The target, high-potential iron-sulfur protein from Pseudomonadota, has this sequence: MVSRRNFVKLAAVSASVPLLGQVSLSASAAEKVPADDPAALSLKYVEVASDATRTDKGGVAGADQICGNCRFYADSDTPDWGGCVLFQNRLVAKGGWCVGWVPAT

The starting binder is a nanobody (VHH): QVQLQESGGGLVQPGGSLRLSCAASGSTSGIIEIGWYRQAPGKQRELVAAIIIYDRLEYADSVKGRFTISRDNAKNTVYLQMNSLKPEDTAVYYCTALDADSDELYWGQGTQVTVSS

Here is the predicted structure of the unmutated complex.
């Protein structure tokens, strides 16, 4: 858990490989957020939205909230997966959800 | 629970400037986004500007280059500096905070900004 001052849910875990040496090999699309990612755990991210308890928010019923209609979501070249700002543009499932959900409009 | 208090709205001529303030209080440690939405009469609410986790800033295309969002952590306050105001900026401006701990999107009561000759 990272510092919580004003805008806090810092998600990055500092794997001690921040050394930047080892980037690169896989030249394909952005990586999917792993289920055990510290940010994913902190934001209670699930790849299937119905696995979460979702409260009404932003004028949208909890049951209608998915990553695909979240303001932070952007379509990607990977079908059914898109980038999410809260995970540094790593891919989240379009039908997923997390507590960071806000309506696109 | 998060409470948001806006101030700084008013009437201003086209080309003028206003600075909106939003003071946040209560249980603020779970906030992952704080910012401003606006709603003009007959229109849907729209994002204006936000400060998101990792200090990312987001602006609506219609305000880029004219509006600046900033914060003063010592005062637990977020500001929206609005320059080069246009009549189409006329709206009620709402401070908002997204709290990951409560899974709530909190709204202030809104402050009116009117840009008119």
């Amino acid at each position: 858990m990272v510092s919580r001052r004003n805008f806090v849910k810092l998600a990055a875990v500092s794997a001690s490989v921040p050394l930047l040496g080892q980037v690169s090999l896989s030249a394909s699309a952005a990586e999917k957020v792993p289920a055990d990612d510290p940010a994913a755990l902190s934001l209670k991210y699930v790849e299937v939205a119905s696995d979460a308890t979702r409260t009404d928010k932003g004028g949208v019923a909890g049951a209608d909230q998915i990553c695909g209609n979240c303001r932070f979501y952007a379509d990607s070249d990977t079908p059914d997966w898109g980038g999410c700002v809260l995970f540094q543009n790593r891919l989240v499932a379009k039908g997923g959800w997390c507590v960071g959900w806000v309506p696109a409009t | 629970q998060v409470q948001l208090q806006e101030s700084g709205g008013g009437l201003v001529q086209p080309g003028g400037s206003l600075r909106l303030s939003c003071a946040a209080s209560g249980s603020t440690s779970g906030i992952i986004e704080i910012g401003w939405y606006r709603q003009a009469p007959g229109k849907q609410r729209e994002l204006v500007a936000a400060i998101i986790i990792y200090d990312r800033l987001e602006y609506a295309d219609s305000v880029k280059g004219r509006f600046t969002i900033s914060r003063d952590n010592a005062k637990n306050t977020v500001y929206l500096q609005m320059n080069s105001l246009k009549p189409e900026d006329t709206a009620v401006y709402y401070c908002t905070a997204l709290d990951a701990d409560s899974d709530e999107l909190y709204w202030g009561q809104g402050t009116q900004v009117t840009v008119s000759s």

The site lies mostly on target loops. Target Arg71 meets binder Glu33, Tyr37, Leu47 and Glu58, while the binder's CDR2 loop lies against target Phe72, Val85, Leu86 and Gln88. CDR3 reaches target Thr55, Lys57, Trp97, Val99, Gly100 and Val102. Numbering runs sequentially along each chain, not by an antibody scheme.

All structures and binding outcomes here are computed predictions, with no measurements behind them. Each design is compared with the baseline, the best design up to that point.

What does L98K, in CDR3, do to the starting binder?

Predicted affinity falls sharply. Binder Leu98 rests against target Gly100 and Val102, whereas the lysine design has no reliable pose. A positive charge may be unwelcome beside this nonpolar patch and the nearby target Lys57. The starting sequence remains the baseline.

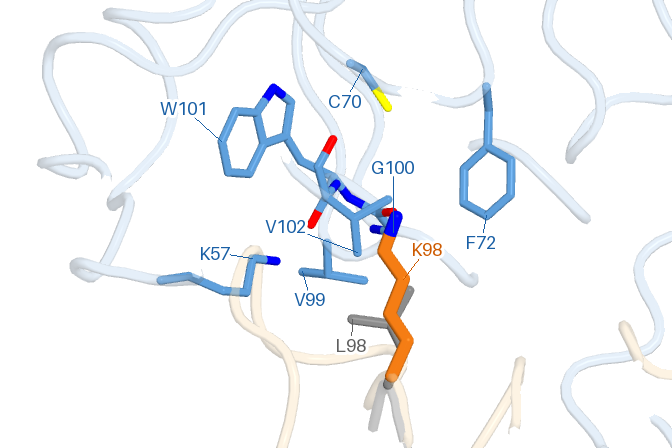
L98K is laid onto the earlier pose near target Lys57, Gly100 and Val102, with the old side chain gray, the new one orange and target residues blue. Here and below, any dashes link polar atoms that lie close in one sampled model; the text follows the consensus of the predictions, so the two can differ.

How does D101G, further along CDR3, fare?

It is a far poorer predicted binder and is dropped. Binder Asp101 has no consistent contact with the target, yet with glycine the complex cannot be modelled confidently. The contacts do not explain this, though glycine's flexibility might unsettle the loop.

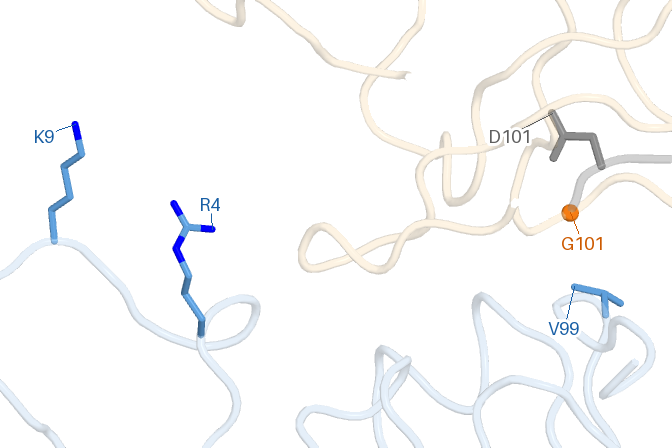
D101G is shown with target Arg4, Lys9 and Val99.

What happens when D103N turns a CDR3 acid into an amide?

Predicted affinity rises, and this design becomes the baseline. Binder Asp103 forms a salt bridge with target Lys57 and hydrogen bonds with Thr55, one involving backbone. Asn103 loses that backbone bond but hydrogen-bonds to both target residues and still lies against Trp97 and Val99. A neutral amide may be easier to bury beside these hydrophobic side chains, offsetting the lost salt bridge.

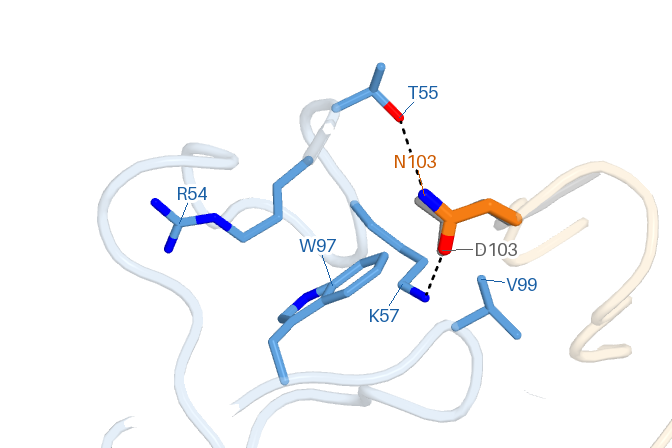
D103N appears among target Thr55, Lys57, Trp97 and Val99.

What is the effect of L105I, which moves a side-chain branch in CDR3?

The modelled interface improves, so L105I joins D103N in the baseline. Just before this substitution, binder Leu105 touches only target Lys57; Ile105 reaches Val102 as well. Elsewhere, binder Glu33 gains packing against target Phe72, and binder Asn103 against target Lys57. Branching closer to the backbone seems to fit this surface more snugly.

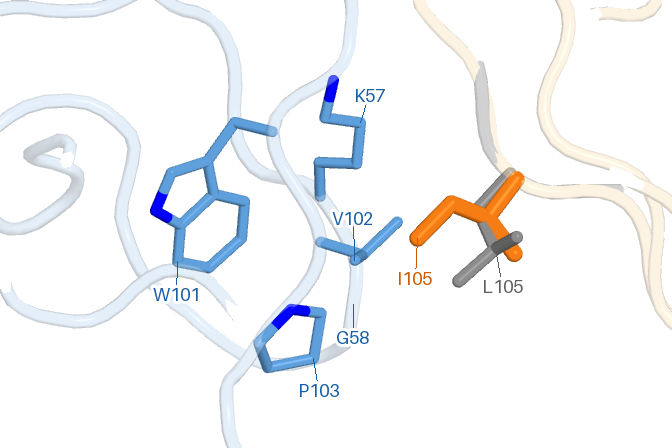
L105I is drawn beside target Lys57, Trp101 and Val102.

How does A50I, in CDR2, compare with the baseline?

Predicted affinity is much lower, and alanine stays. Binder Ala50 only grazes target Arg71, while Ile50 presses against target Phe72. A new hydrophobic contact is therefore no guarantee of progress. The extra bulk may crowd the area where the binder receives these two target residues, although the contacts alone do not establish that.

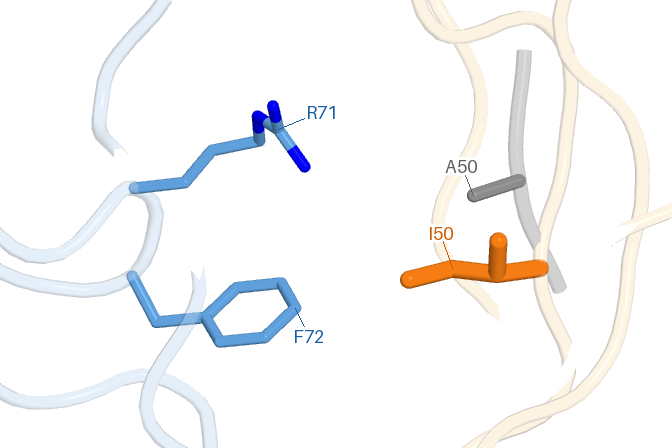
A50I is shown next to target Arg71 and Phe72.

What follows from R56V, also in CDR2?

The modelled interface deteriorates badly, so the baseline keeps arginine. Binder Arg56 lies against target Val85, and the valine design cannot be placed with confidence. Arginine has a long, flexible hydrocarbon stem beneath its charged tip. Valine, short and branched, may be unable to supply the same reach.

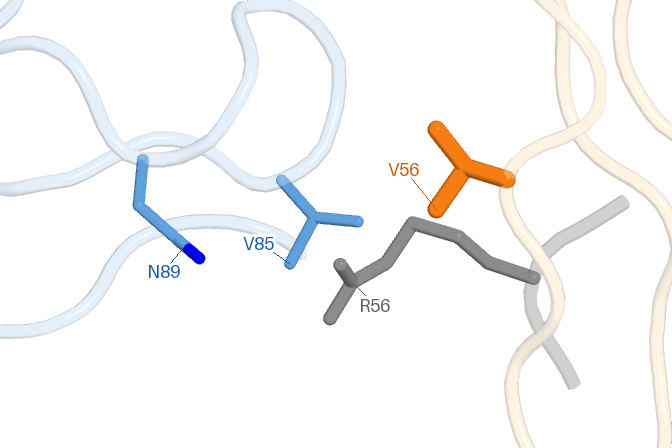
R56V appears with target Val85 and Asn89.

What does the charge reversal E104R do in CDR3?

Predicted affinity is about the same, and the substitution is not kept. Binder Glu104 makes only glancing contact with target Lys57, as does Arg104, although the pose shifts. Neither side chain seems engaged enough for its charge to matter much.

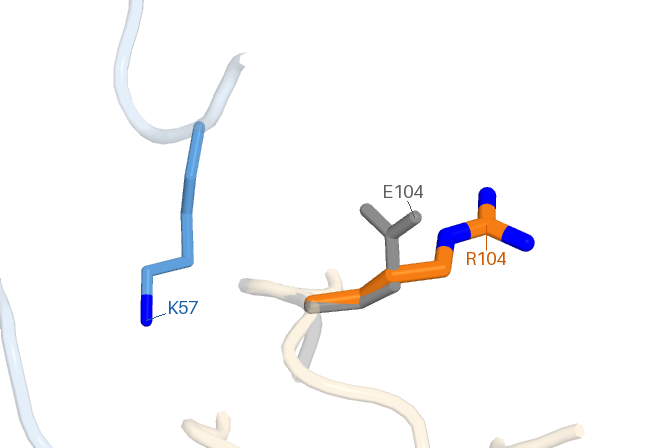
E104R is drawn with target Lys57.

How does the binder respond to L98N?

It becomes a better predicted binder, making L98N+D103N+L105I the baseline. Where binder Leu98 packs against target Gly100 and Val102, Asn98 hydrogen-bonds to target Lys57 and the backbone of Gly100. Binder Ile32 also gains contact with target Leu86 and Gly100, while binder Asn103 loses its packing against Lys57. Glycine leaves its backbone accessible, and a small amide appears well suited to linking it with the lysine.

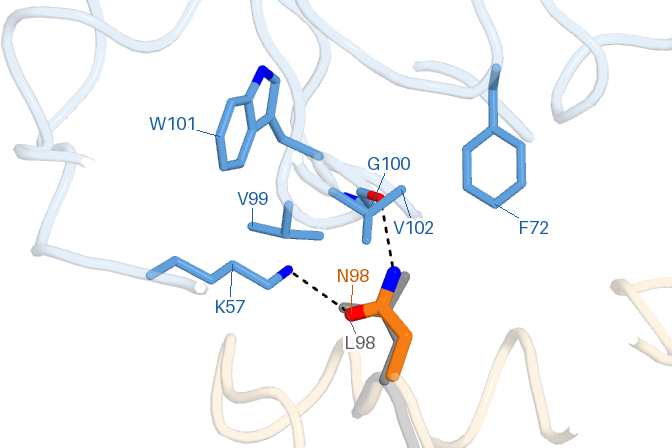
L98N is shown among target Lys57, Gly100 and Val102.

Where does R56M leave the design?

Predicted affinity holds roughly steady, and the baseline retains Arg56. Binder Met56 rests on target Val85 just as arginine does. Taken with the valine result, this suggests that the position needs a long, flexible side chain more than a positive charge.

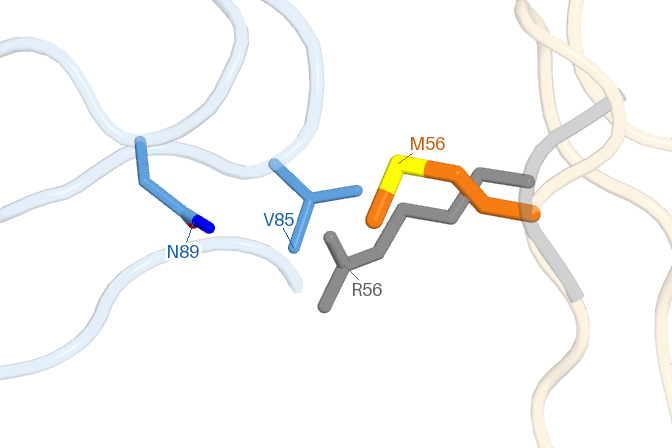
R56M appears beside target Val85 and Asn89.

What comes of E33S, in CDR1?

Predicted affinity falls steeply, and glutamate is retained. Binder Glu33 forms a salt bridge with target Arg71 and lies against Phe72; with serine, no dependable pose emerges. Being short and uncharged, serine probably replaces neither interaction, which points to Glu33 as an anchor.

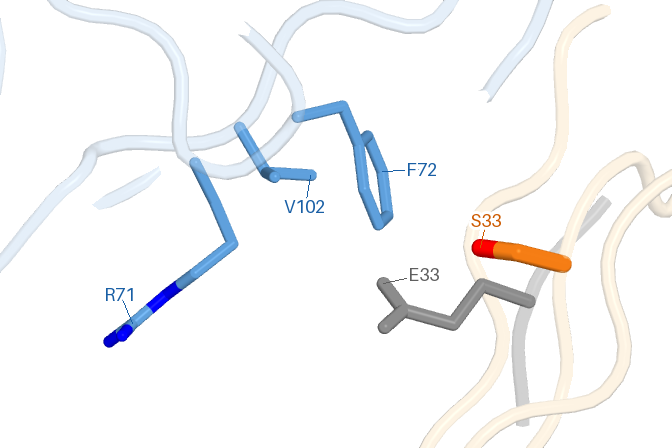
E33S is drawn with target Arg71, Phe72 and Val102.

How does I52L, an exchange of isomers in CDR2, turn out?

It is a poorer predicted binder and is set aside. Binder Ile52 and Leu52 both contact target Phe72 and Val85, so their partners do not explain the difference. Isoleucine's shape may simply match this hydrophobic patch more closely.

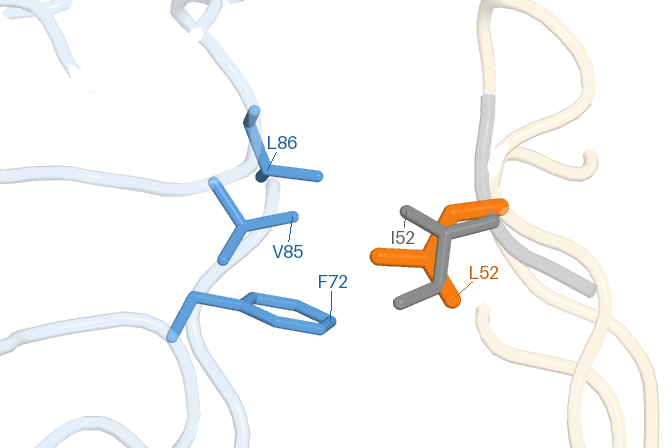
I52L is shown against target Phe72, Val85 and Leu86.

What happens when N98E puts an acid into CDR3?

Predicted affinity is lower, so Asn98 stays. Binder Glu98 forms a salt bridge with target Lys57 and packs against Gly100 and Val102, and binder Asn103 regains its packing against that lysine. However, asparagine's hydrogen bond to the target Gly100 backbone is gone. That loss, perhaps with the cost of partly burying a charge, seems to outweigh the new ion pair.

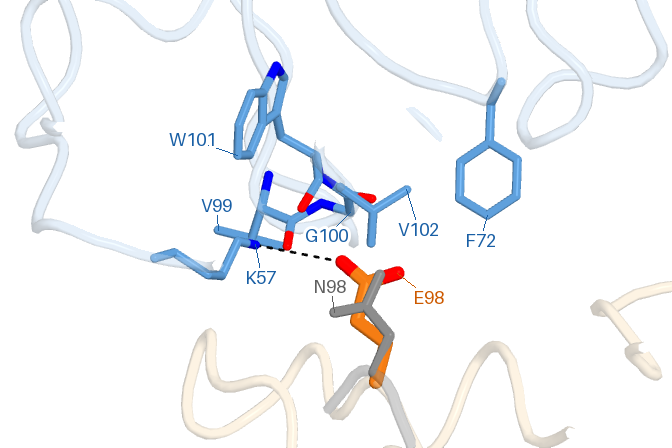
N98E appears among target Lys57, Gly100 and Val102.

What is the result of E58Q, in CDR2?

The modelled interface is about as good as before, and the baseline is unchanged. The salt bridge from binder Glu58 to target Arg71 becomes a hydrogen bond from Gln58. A polar partner of this length apparently suffices, perhaps because binder Glu33 still offers the arginine a negative charge.

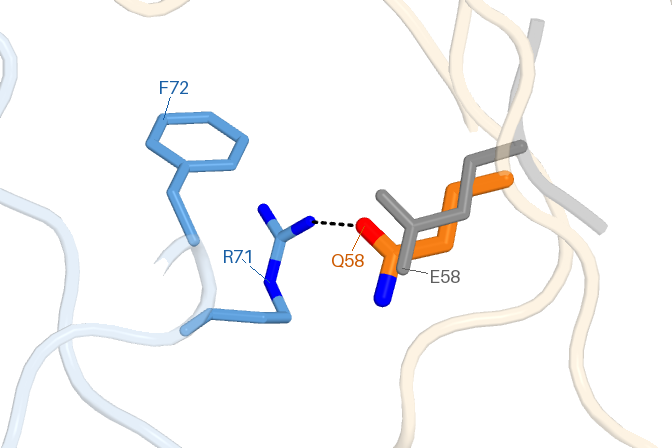
E58Q is drawn beside target Arg71 and Phe72.

How does the aromatic substitution N98F fare?

The modelled interface deteriorates severely, and the design is discarded. Binder Asn98 hydrogen-bonds to target Lys57 and Gly100, while the phenylalanine design yields no trustworthy pose. The ring cannot make those bonds and may be too bulky for a space that accommodates leucine.

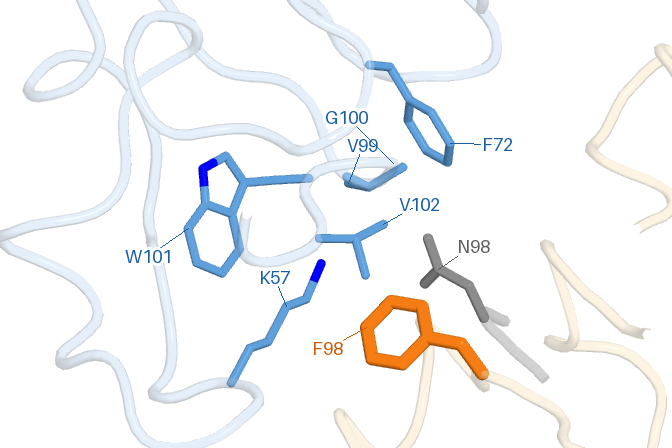
N98F is shown with target Lys57, Phe72, Gly100 and Val102.

What does I52N do in CDR2?

Predicted affinity falls, and isoleucine stays. Binder Ile52 packs against target Phe72 and Val85, but Asn52 merely brushes Val85. Binder Ile53 also loses contact with target Leu86, although binder Asn98 picks up target Val102. Together with I52L, this suggests that both nonpolar character and shape matter here.

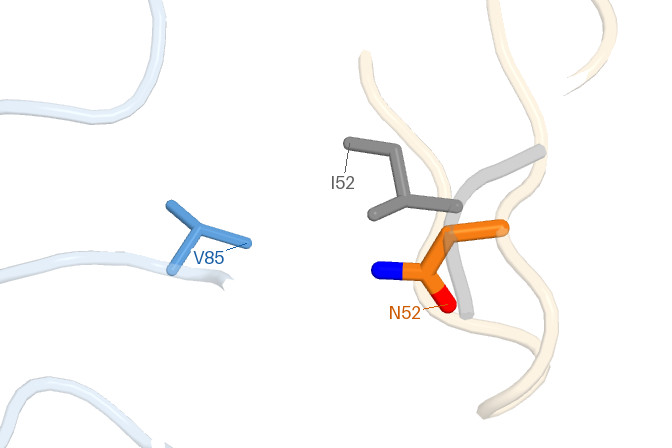
I52N appears near target Val85, with the old binder laid onto the new pose.

What about I53V, at the neighbouring position?

Predicted affinity is essentially unchanged, and the baseline keeps Ile53. That binder residue sits against target Leu86, which the shorter Val53 scarcely reaches. The contact seems to contribute little, possibly because binder Ile32 also covers the same leucine.

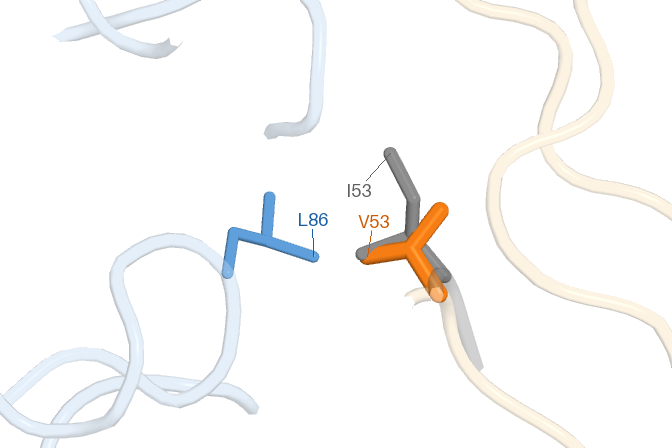
I53V is drawn with target Leu86.

How does A100N, in CDR3, compare?

It is a much poorer predicted binder and is not adopted. Binder Ala100 lightly touches target Leu43 and Val99. Asn100 hydrogen-bonds to the backbone of target Ser42 and packs against Leu43, and binder Asn98 gains contact with target Val102. These added contacts do not account for the decline; the larger side chain may strain the loop.

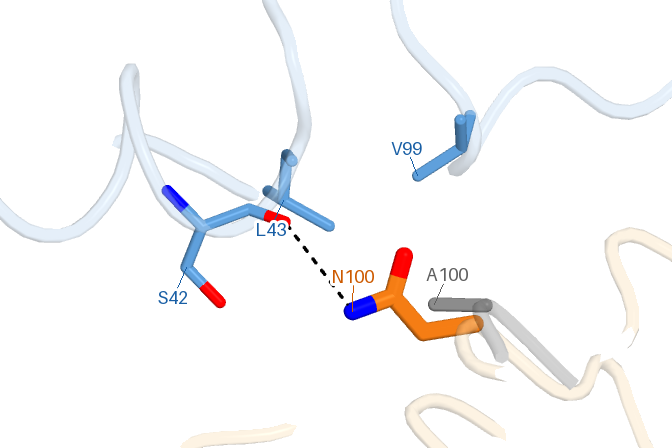
A100N is shown among target Ser42, Leu43 and Val99.

The best design overall is L98N+D103N+L105I, with a confidently modelled interface and far higher predicted affinity than the start. Its sequence is: QVQLQESGGGLVQPGGSLRLSCAASGSTSGIIEIGWYRQAPGKQRELVAAIIIYDRLEYADSVKGRFTISRDNAKNTVYLQMNSLKPEDTAVYYCTANDADSNEIYWGQGTQVTVSS

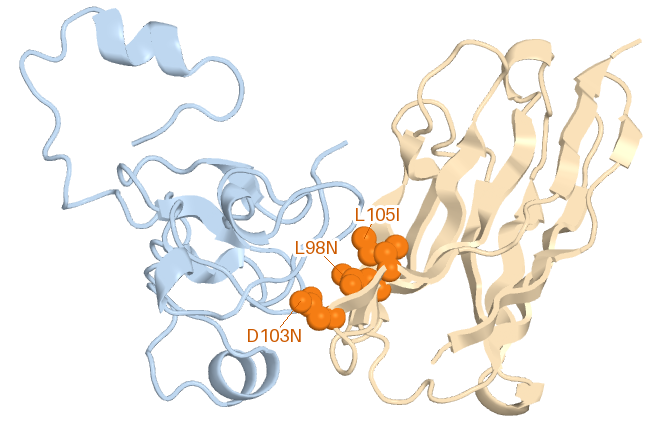
The final complex shows the target in pale blue and the binder in pale orange, with the side chains of L98N+D103N+L105I as orange spheres.

Against this target, the predictions favor small neutral amides at binder positions 98 and 103. Both hydrogen-bond to target Lys57, with Asn98 also bonding to the target Gly100 backbone and Asn103 resting on target Trp97. Acids do less well at either position despite forming salt bridges. Isoleucine at binder position 105 completes this region by packing against target Lys57 and Val102.

Around target Arg71, the predictions favor keeping binder Glu33, with either glutamate or glutamine at 58. Binder Tyr37 and Leu47 also meet that arginine, though no substitution tests them. The target's hydrophobic patch of Phe72, Val85 and Leu86 is best served by isoleucine at binder position 52, isoleucine or valine at 53, and a long side chain such as arginine or methionine at 56.

The binder residues predicted to do most harm are lysine or phenylalanine at 98, serine at 33, valine at 56 and glycine at 101. Ala50 and Ala100 are also best left small, since the larger replacements tried there add contacts yet sharply lower predicted affinity.